The target is prephenate dehydrogenase from Pseudomonadota.

Target sequence: MHDSVIDRLNDTLKELYHQAIDADKKLAALRAKGQAKFSAVLREDSDFITHADHFMPYVAELAEELELLSSSSEAEYQALLTRMVHKIQLLATTLGQFMRLD

Starting nanobody binder, numbered sequentially along its chain: DVQLVESGGGLVQPGGSLRLSCAASGDIVSIIITGWYRQAPGKQRELVATIFAGGGTVYADSVKGRFTISRDNAKNTVYLQMNSLRPEDTAVYYCNAYIRDSSGIIGEYWGQGTLVTVSS

A model of the two together, with the target as the first chain:
Amino acid sequence: MHDSVIDRLNDTLKELYHQAIDADKKLAALRAKGQAKFSAVLREDSDFITHADHFMPYVAELAEELELLSSSSEAEYQALLTRMVHKIQLLATTLGQFMRLD
Amino acid sequence: DVQLVESGGGLVQPGGSLRLSCAASGDIVSIIITGWYRQAPGKQRELVATIFAGGGTVYADSVKGRFTISRDNAKNTVYLQMNSLRPEDTAVYYCNAYIRDSSGIIGEYWGQGTLVTVSS
């Protein structure tokens, strides 16, 4: 029923995955120089359950949610999709800002 | 606790094939992302292939068409089939995974590495 939306979300997840690899590499280099000391890369008031000091665990949370979305009831689908899109937008924005600035 | 164990590395001639295995054991509820990385001497570790719980895959350009990542959920094992091997594929290959445990936490795990040598 929602295969084209799921396919597009899969493509987005792959893009976020690549971005997170690059961002986590940059983050590790900054930490080796003592230049990044925060314990979480997203604020605690985000919709993410994850609170991690690098980006890939957040991508993993989204990957799990994509599985839930693909198997969700029609009643649950729109709420899950809406929440997932907001989380994707936050993660993508944060990744972009992080990679543009040191 | 969770452990990842790679196996299947070895010495092979150019054009040959190897199949790597990454077996996960321990406190596993779901395996969400599994990736193969490799590191050649004097080089940085690089992504080779990834499989997501939903079946989606990602491959490095240098291995597309030659390597295939696959999963056996019943055995908690991910495989990397490496065909048409080249000397530049020589590296230590590492398994990496993001796994949800029984407490609900997503953790990151690495295997010990398995050496692949492609040499005539």
């Amino acid at each position: 029923m929602h295969d084209s939306v799921i396919d597009r979300l899969n493509d987005t997840l792959k893009e976020l995955y690549h971005q997170a690899i690059d961002a986590d590499k940059k983050l590790a280099a900054l930490r080796a120089k003592g230049q990044a000391k925060f314990s979480a890369v997203l604020r605690e008031d985000s919709d993410f359950i994850t609170h991690a000091d690098h980006f890939m665990p957040y991508v993993a949370e989204l990957a799990e949610e994509l599985e839930l979305l693909s198997s969700s009831s029609e009643a649950e689908y729109q709420a899950l999709l809406t929440r997932m899109v907001h989380k994707i937008q936050l993660l993508a924005t944060t990744l972009g800002q992080f990679m543009r600035l040191d | 606790d969770v452990q990842l164990v790679e196996s299947g590395g070895g010495l092979v001639q150019p054009g040959g094939s190897l199949r790597l295995s990454c077996a996960a054991s321990g406190d596993i509820v779901s395996i969400i992302i599994t990736g193969w990385y490799r590191q050649a001497p004097g080089k940085q570790r690089e992504l080779v292939a990834t499989i997501f719980a939903g079946g989606g895959t990602v491959y490095a350009d240098s291995v597309k068409g030659r390597f295939t990542i696959s999963r056996d959920n019943a055995k908690n094992t991910v495989y990397l089939q490496m065909n048409s091997l080249r000397p530049e594929d020589t590296a230590v290959y590492y398994c990496n995974a993001y796994i949800r445990d029984s407490s609900g936490i997503i953790g990151e795990y690495w295997g010990q590495g398995t050496l692949v040598t492609v040499s005539s």

All structures and effects below come from comparing computed models of the complex, not from measurement.

The first variant makes two changes to the starting binder, S30T in CDR1 and V58I in CDR2, and is predicted to stabilize the complex. Where S30 only grazes target E64, T30 forms a hydrogen bond with it. I58 keeps the contact that valine makes with target K14 and also reaches target Y17, as suits a hydrophobic side chain one carbon larger. Binder I33 meanwhile exchanges target V59 for Y17. Either change could account for the gain, and both enter the template, the best design so far, on which each new variant is built.

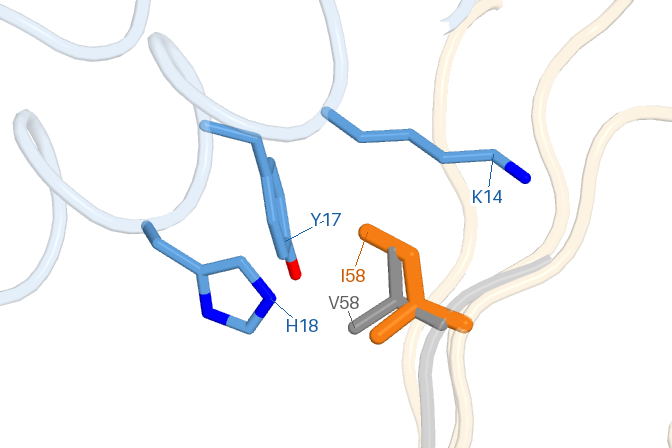
V58I is shown with target K14, Y17 and H18, with the old side chain in gray, the new one in orange and target residues in blue. In every panel, a dashed line is a polar contact in that particular model; the description keeps to bonds found in a majority of the models.

Combining F52N in CDR2 with I106L in CDR3 gives what is expected to be a much weaker binder. In the template, F52 lies against target L13 and Y17, and I106 against target A60 and E61. The variant cannot be placed reliably on the target, so its contacts are unknown. A small polar amide is probably a poor substitute for a phenyl ring on this hydrophobic patch, although the different branching of leucine may also matter. Neither change is kept.

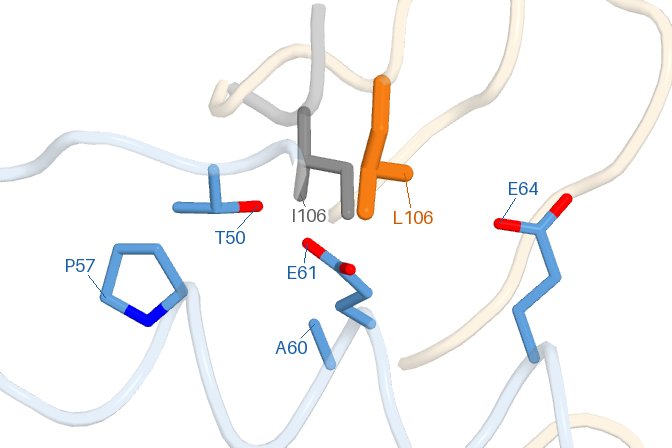
Binder change I106L is shown with target T50, P57, A60, E61 and E64.

With I33Y in CDR1 and Y98M in CDR3, predicted affinity falls sharply. Y33 retains the isoleucine's contacts with target Y17 and A60 and adds M56, while M98 meets target M56, P57 and A60 just as Y98 does. Elsewhere, binder F52 gains target A63, and binder T30 loses its hydrogen bond to target E64. These contacts do not readily explain so large a fall. A bulky ring at 33 or a flexible chain at 98 may simply fit less well, and the template stays as it is.

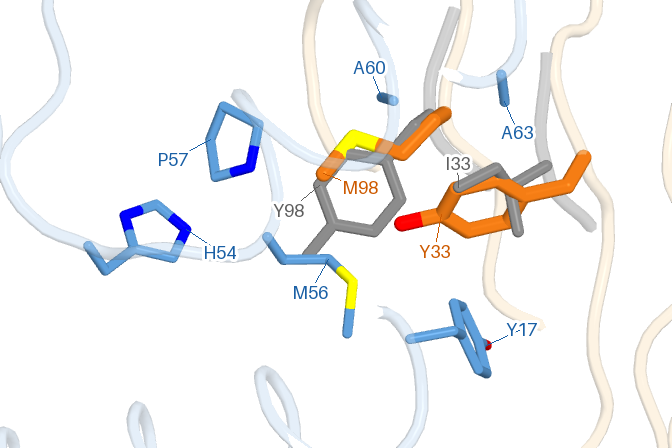
I33Y and Y98M are shown among target Y17, H54, M56, P57, A60 and A63.

F52T, paired with R100N in CDR3, is predicted to destabilize the complex greatly. The template uses F52 to cover target L13 and Y17, and R100 to lie along target E64 and form a salt bridge with it. No dependable binding arrangement emerges for the variant. Threonine offers far less nonpolar surface than phenylalanine, and asparagine lacks both the reach and the charge of arginine, so either loss could be responsible. Both changes are discarded.

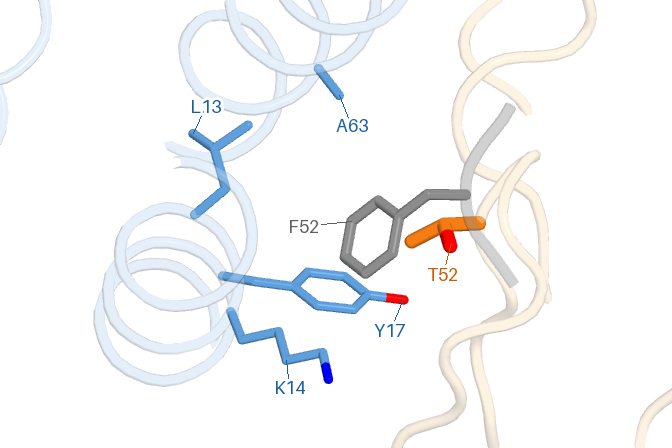
F52T is shown with target L13, K14, Y17 and A63.

The variant carrying I32G in CDR1 and A53P in CDR2 is expected to bind far more weakly. I32 rests on target A60, A63 and E64, whereas glycine, with no side chain, holds no lasting contact. P53 meets target A63 in place of the alanine's marginal contact with E67. Binder I33 and F52 pick up target V59 and K14, respectively, and the hydrogen bond from binder T30 to target E64 disappears. Uncovering the helix surface beneath position 32 is a plausible cause, but proline may also strain CDR2. The template is retained.

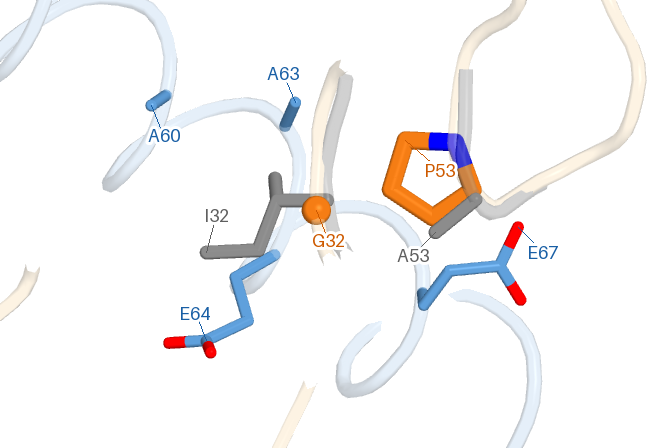
I32G and A53P are shown with target A60, A63, E64 and E67.

When I32L is made alone, predicted affinity rises. Leucine stays on target A60 and E64 but gives up A63, which binder F52 now contacts along with target K14. Binder I33 also gains target V59. Lost are the hydrogen bond from binder T30 to target E64, a backbone hydrogen bond between binder G54 and target E67, and the contact of binder Y98 with target A60. Leucine seems to preserve hydrophobic cover while letting its neighbors settle more favorably, and the T30 hydrogen bond appears dispensable. L32 joins the template.

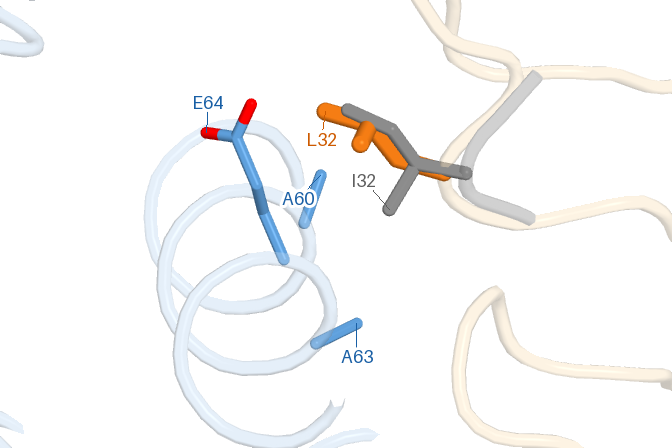
I32L is shown beside target A60, A63 and E64.

T30G in CDR1 together with S103R in CDR3 is predicted to stabilize the complex. T30 by now only brushes target E64, and G30 has no persistent contact. Neither serine nor arginine at 103 engages the target steadily, and binder Y98 loses target P57, so the contacts leave the gain unexplained. Glycine might ease the CDR1 backbone, or arginine might add long-range attraction to an acidic target, but the two effects are not separated. Both changes are carried forward.

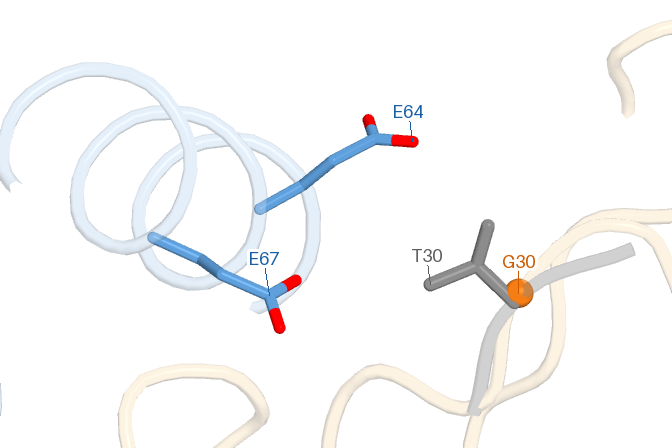
T30G is shown with target E64 and E67.

With the single change R100D in CDR3, predicted affinity falls steeply. R100 forms a salt bridge with target E64, whereas D100 puts a negative charge close to that same carboxylate. Turning attraction into repulsion is the likely cause, and because nothing else is altered, the loss can be assigned to this position. The template keeps R100.

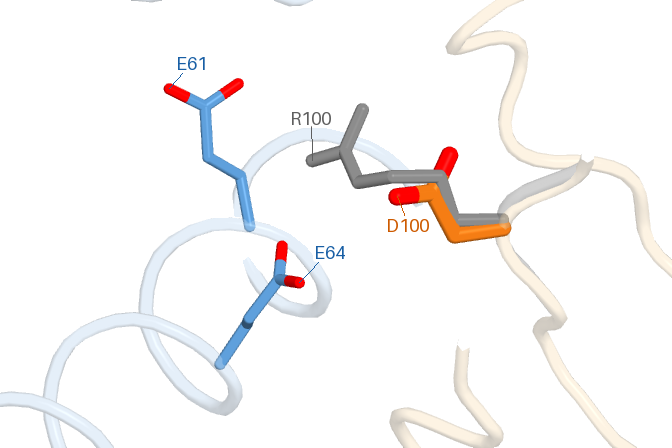
R100D is shown with target E61 and E64.

Y98F and R100W, both in CDR3, yield what is expected to be a far weaker binder. In the template, Y98 touches target M56 and R100 pairs with target E64, but the variant has no trustworthy modelled placement. Phenylalanine removes only a hydroxyl, while tryptophan replaces a flexible cation with a large neutral ring system. The missing charge is the more obvious suspect, though a role for the hydroxyl cannot be excluded. Neither change is adopted.

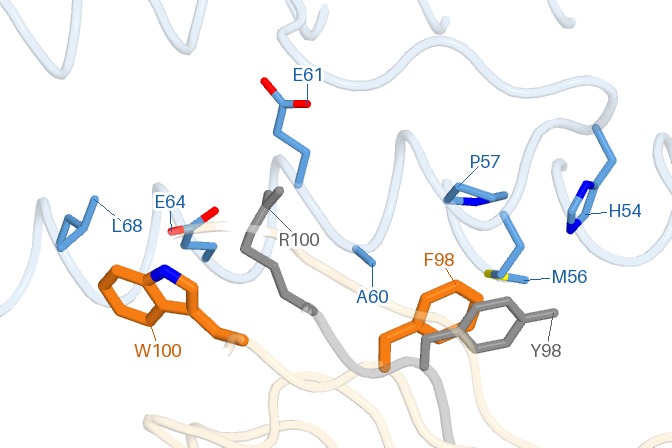
Y98F and R100W are shown with target H54, M56, P57, A60, E61, E64 and L68.

G56R in CDR2 leaves predicted affinity essentially unchanged. Glycine makes only glancing contact with target N10, whereas arginine lies against N10 and forms a salt bridge with target D7. Binder Y98 regains target P57, but framework residue Y37 of the binder loses its hydrogen bond to target Y17, and binder F52 loses target K14. Gains at the rim may be offset by these more central losses. The template keeps G56.

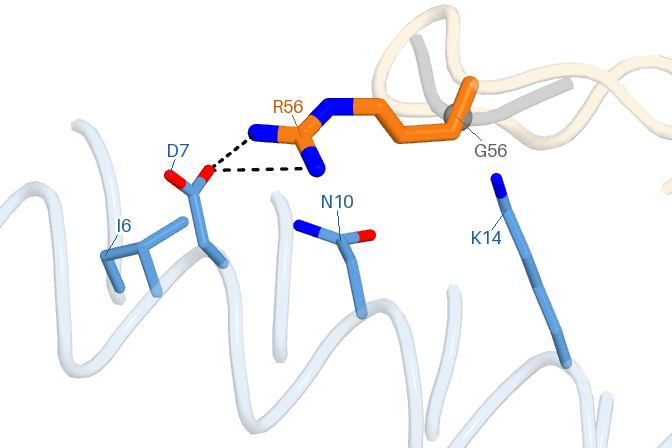
G56R is shown near target I6, D7, N10 and K14.

The combination of Y98W and R100A is predicted to destabilize the complex severely. Its binding geometry is too uncertain for new contacts to be read. Alanine cannot reproduce the salt bridge from R100 to target E64, and tryptophan may be too bulky where Y98 meets target M56. The result is consistent with a need for positive charge at 100, without isolating it, and the pair is dropped.

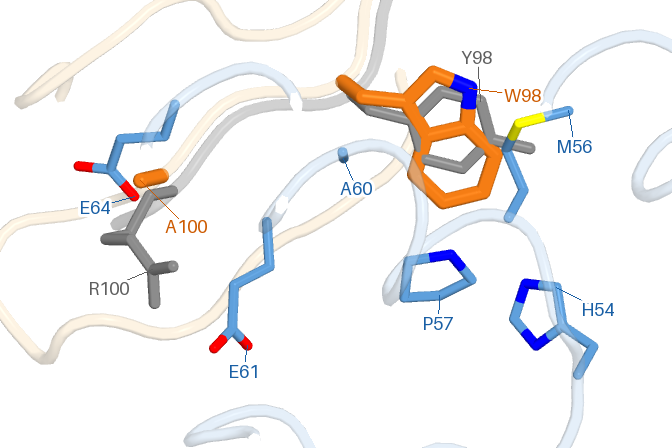
Y98W and R100A are shown with target H54, M56, P57, A60, E61 and E64.

For I33V in CDR1 with T50I in CDR2, predicted affinity falls by a wide margin. The template's I33 sits among target Y17, M56, V59 and A60, and its T50 both lies against target Y17 and hydrogen bonds to it. The variant finds no well-defined position on the target. Valine may underfill the hydrophobic space between the target helices, and isoleucine at 50 lacks the hydroxyl that suits a tyrosine partner. Either could loosen the hold on Y17, and the template is unaltered.

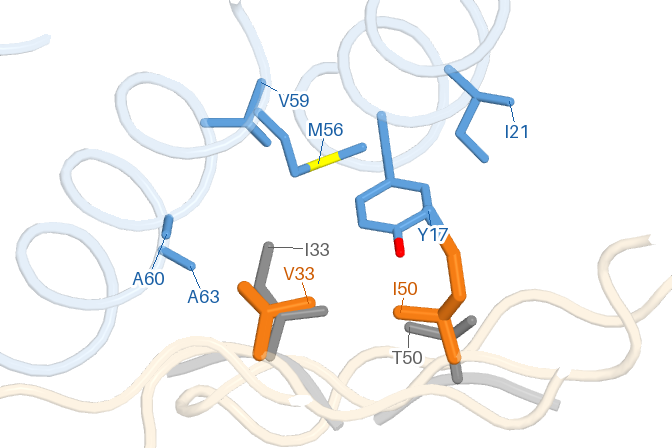
Binder changes I33V and T50I are shown with target Y17, I21, M56, V59, A60 and A63.

A variant with L32M and R100Y is expected to be a much weaker binder. L32 covers target A60 and E64 in the template, and R100 supplies the countercharge to E64. Where the new side chains would lie is unclear, because the complex is not modelled with confidence. Methionine remains hydrophobic, though more flexible, while tyrosine can donate a hydrogen bond but cannot replace the salt bridge. Loss of that charge again offers a plausible explanation, and neither change is retained.

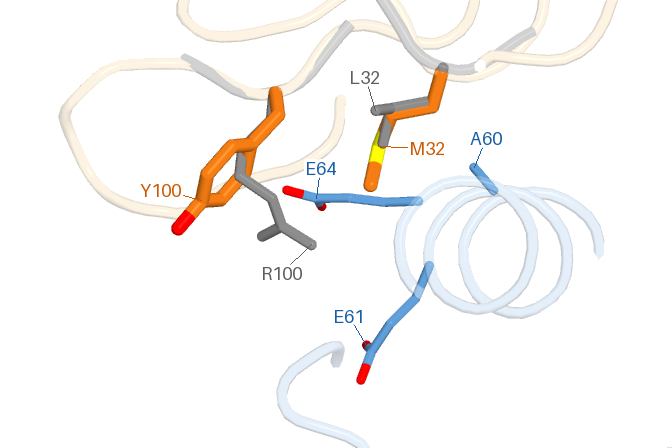
L32M and R100Y are shown with target A60, E61 and E64.

T57R in CDR2 is predicted to leave the stability of the complex about the same. Threonine and arginine both make a backbone hydrogen bond with target K14, which probably explains why the side chain matters little here. Neighboring binder G56 gains a backbone hydrogen bond with target N10, without evident net benefit. T57 remains in the template.

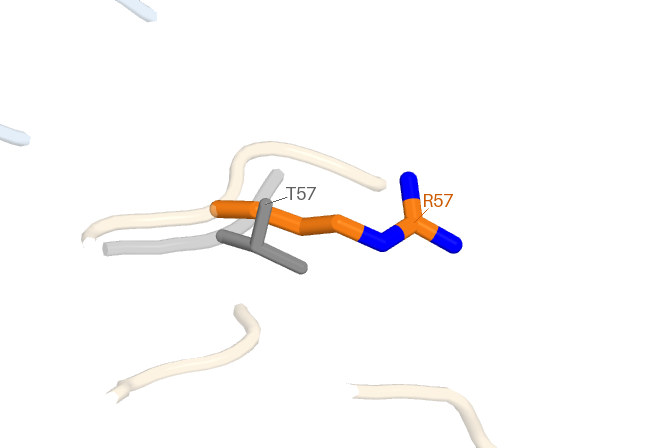
T57R is shown in close-up, with no target residue near enough to be drawn.

With A53M in CDR2 and I106R in CDR3, predicted affinity falls. M53 keeps the alanine's contact with target E67 and extends to E64. R106 forms a salt bridge with target E64 but abandons the packing of I106 against target P57, A60 and E61. Binder Y98 takes up P57 and A60, while binder F52 loses target A63. Since binder R100 already pairs with E64, another cation may not repay the lost nonpolar cover, although methionine could also crowd its neighbors. The template stands.

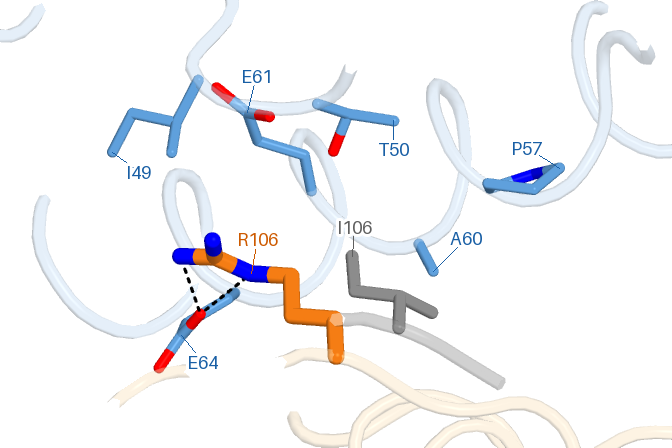
Binder change I106R is shown with target I49, T50, P57, A60, E61 and E64.

V29S in CDR1 and G54N in CDR2 are together predicted to destabilize the complex. Position 29 has no consistent target contact with either side chain. G54 only skims target A63 and E67, whereas N54 hydrogen bonds to target N10 and lies against L66 and E67. Binder Y98 gains target P57, and binder I58 loses target H18. The mostly richer contacts do not account for the decline. Valine may support the shape of CDR1, or glycine may suit the CDR2 turn, and neither change is kept.

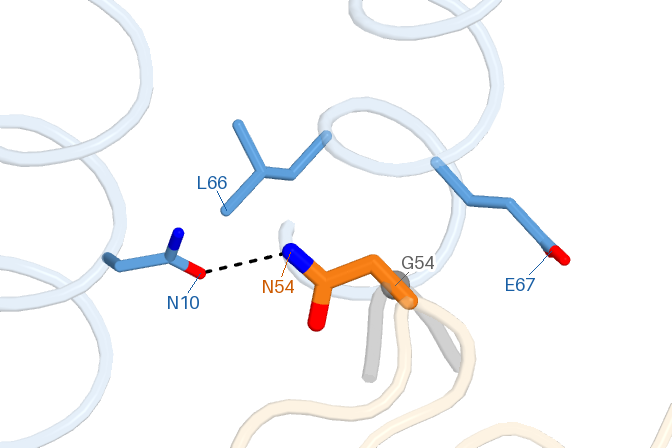
G54N is shown with target N10, L66 and E67.

The best design overall is the standing template, which differs from the start by S30G, I32L, V58I and S103R. It is expected to be a much stronger binder than the starting nanobody, and its interface is modelled with confidence.

Final sequence: DVQLVESGGGLVQPGGSLRLSCAASGDIVGILITGWYRQAPGKQRELVATIFAGGGTIYADSVKGRFTISRDNAKNTVYLQMNSLRPEDTAVYYCNAYIRDSRGIIGEYWGQGTLVTVSS

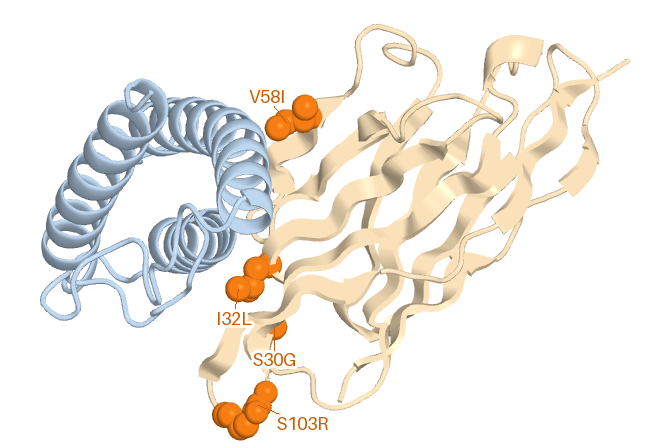
The whole final complex is shown with the target in pale blue, the binder in pale orange and the side chains that differ from the start as orange spheres.

The predictions favor a binder that surrounds target Y17 and covers the neighboring helix surface with closely fitting hydrophobic side chains. Around Y17, this means binder I33, L47 and I58, an aromatic F52, and hydroxyl-bearing Y37 and T50 for hydrogen bonding. Along target M56 to E64, it means leucine at binder position 32, with tyrosine at 98 and isoleucine at 106. The acidic edge suits positive charge, with binder R100 pairing with target E64 and binder framework R71 with target E67. Single changes support L32 and R100 directly, whereas the other preferences, including G30 and R103, rest on paired changes or on contacts alone. Binder positions 56 and 57 accept arginine without predicted gain. The predictions disfavor an acidic residue at 100 and, less directly, a neutral one, as well as smaller or more polar side chains in the hydrophobic center and new rim contacts that come at the expense of existing packing.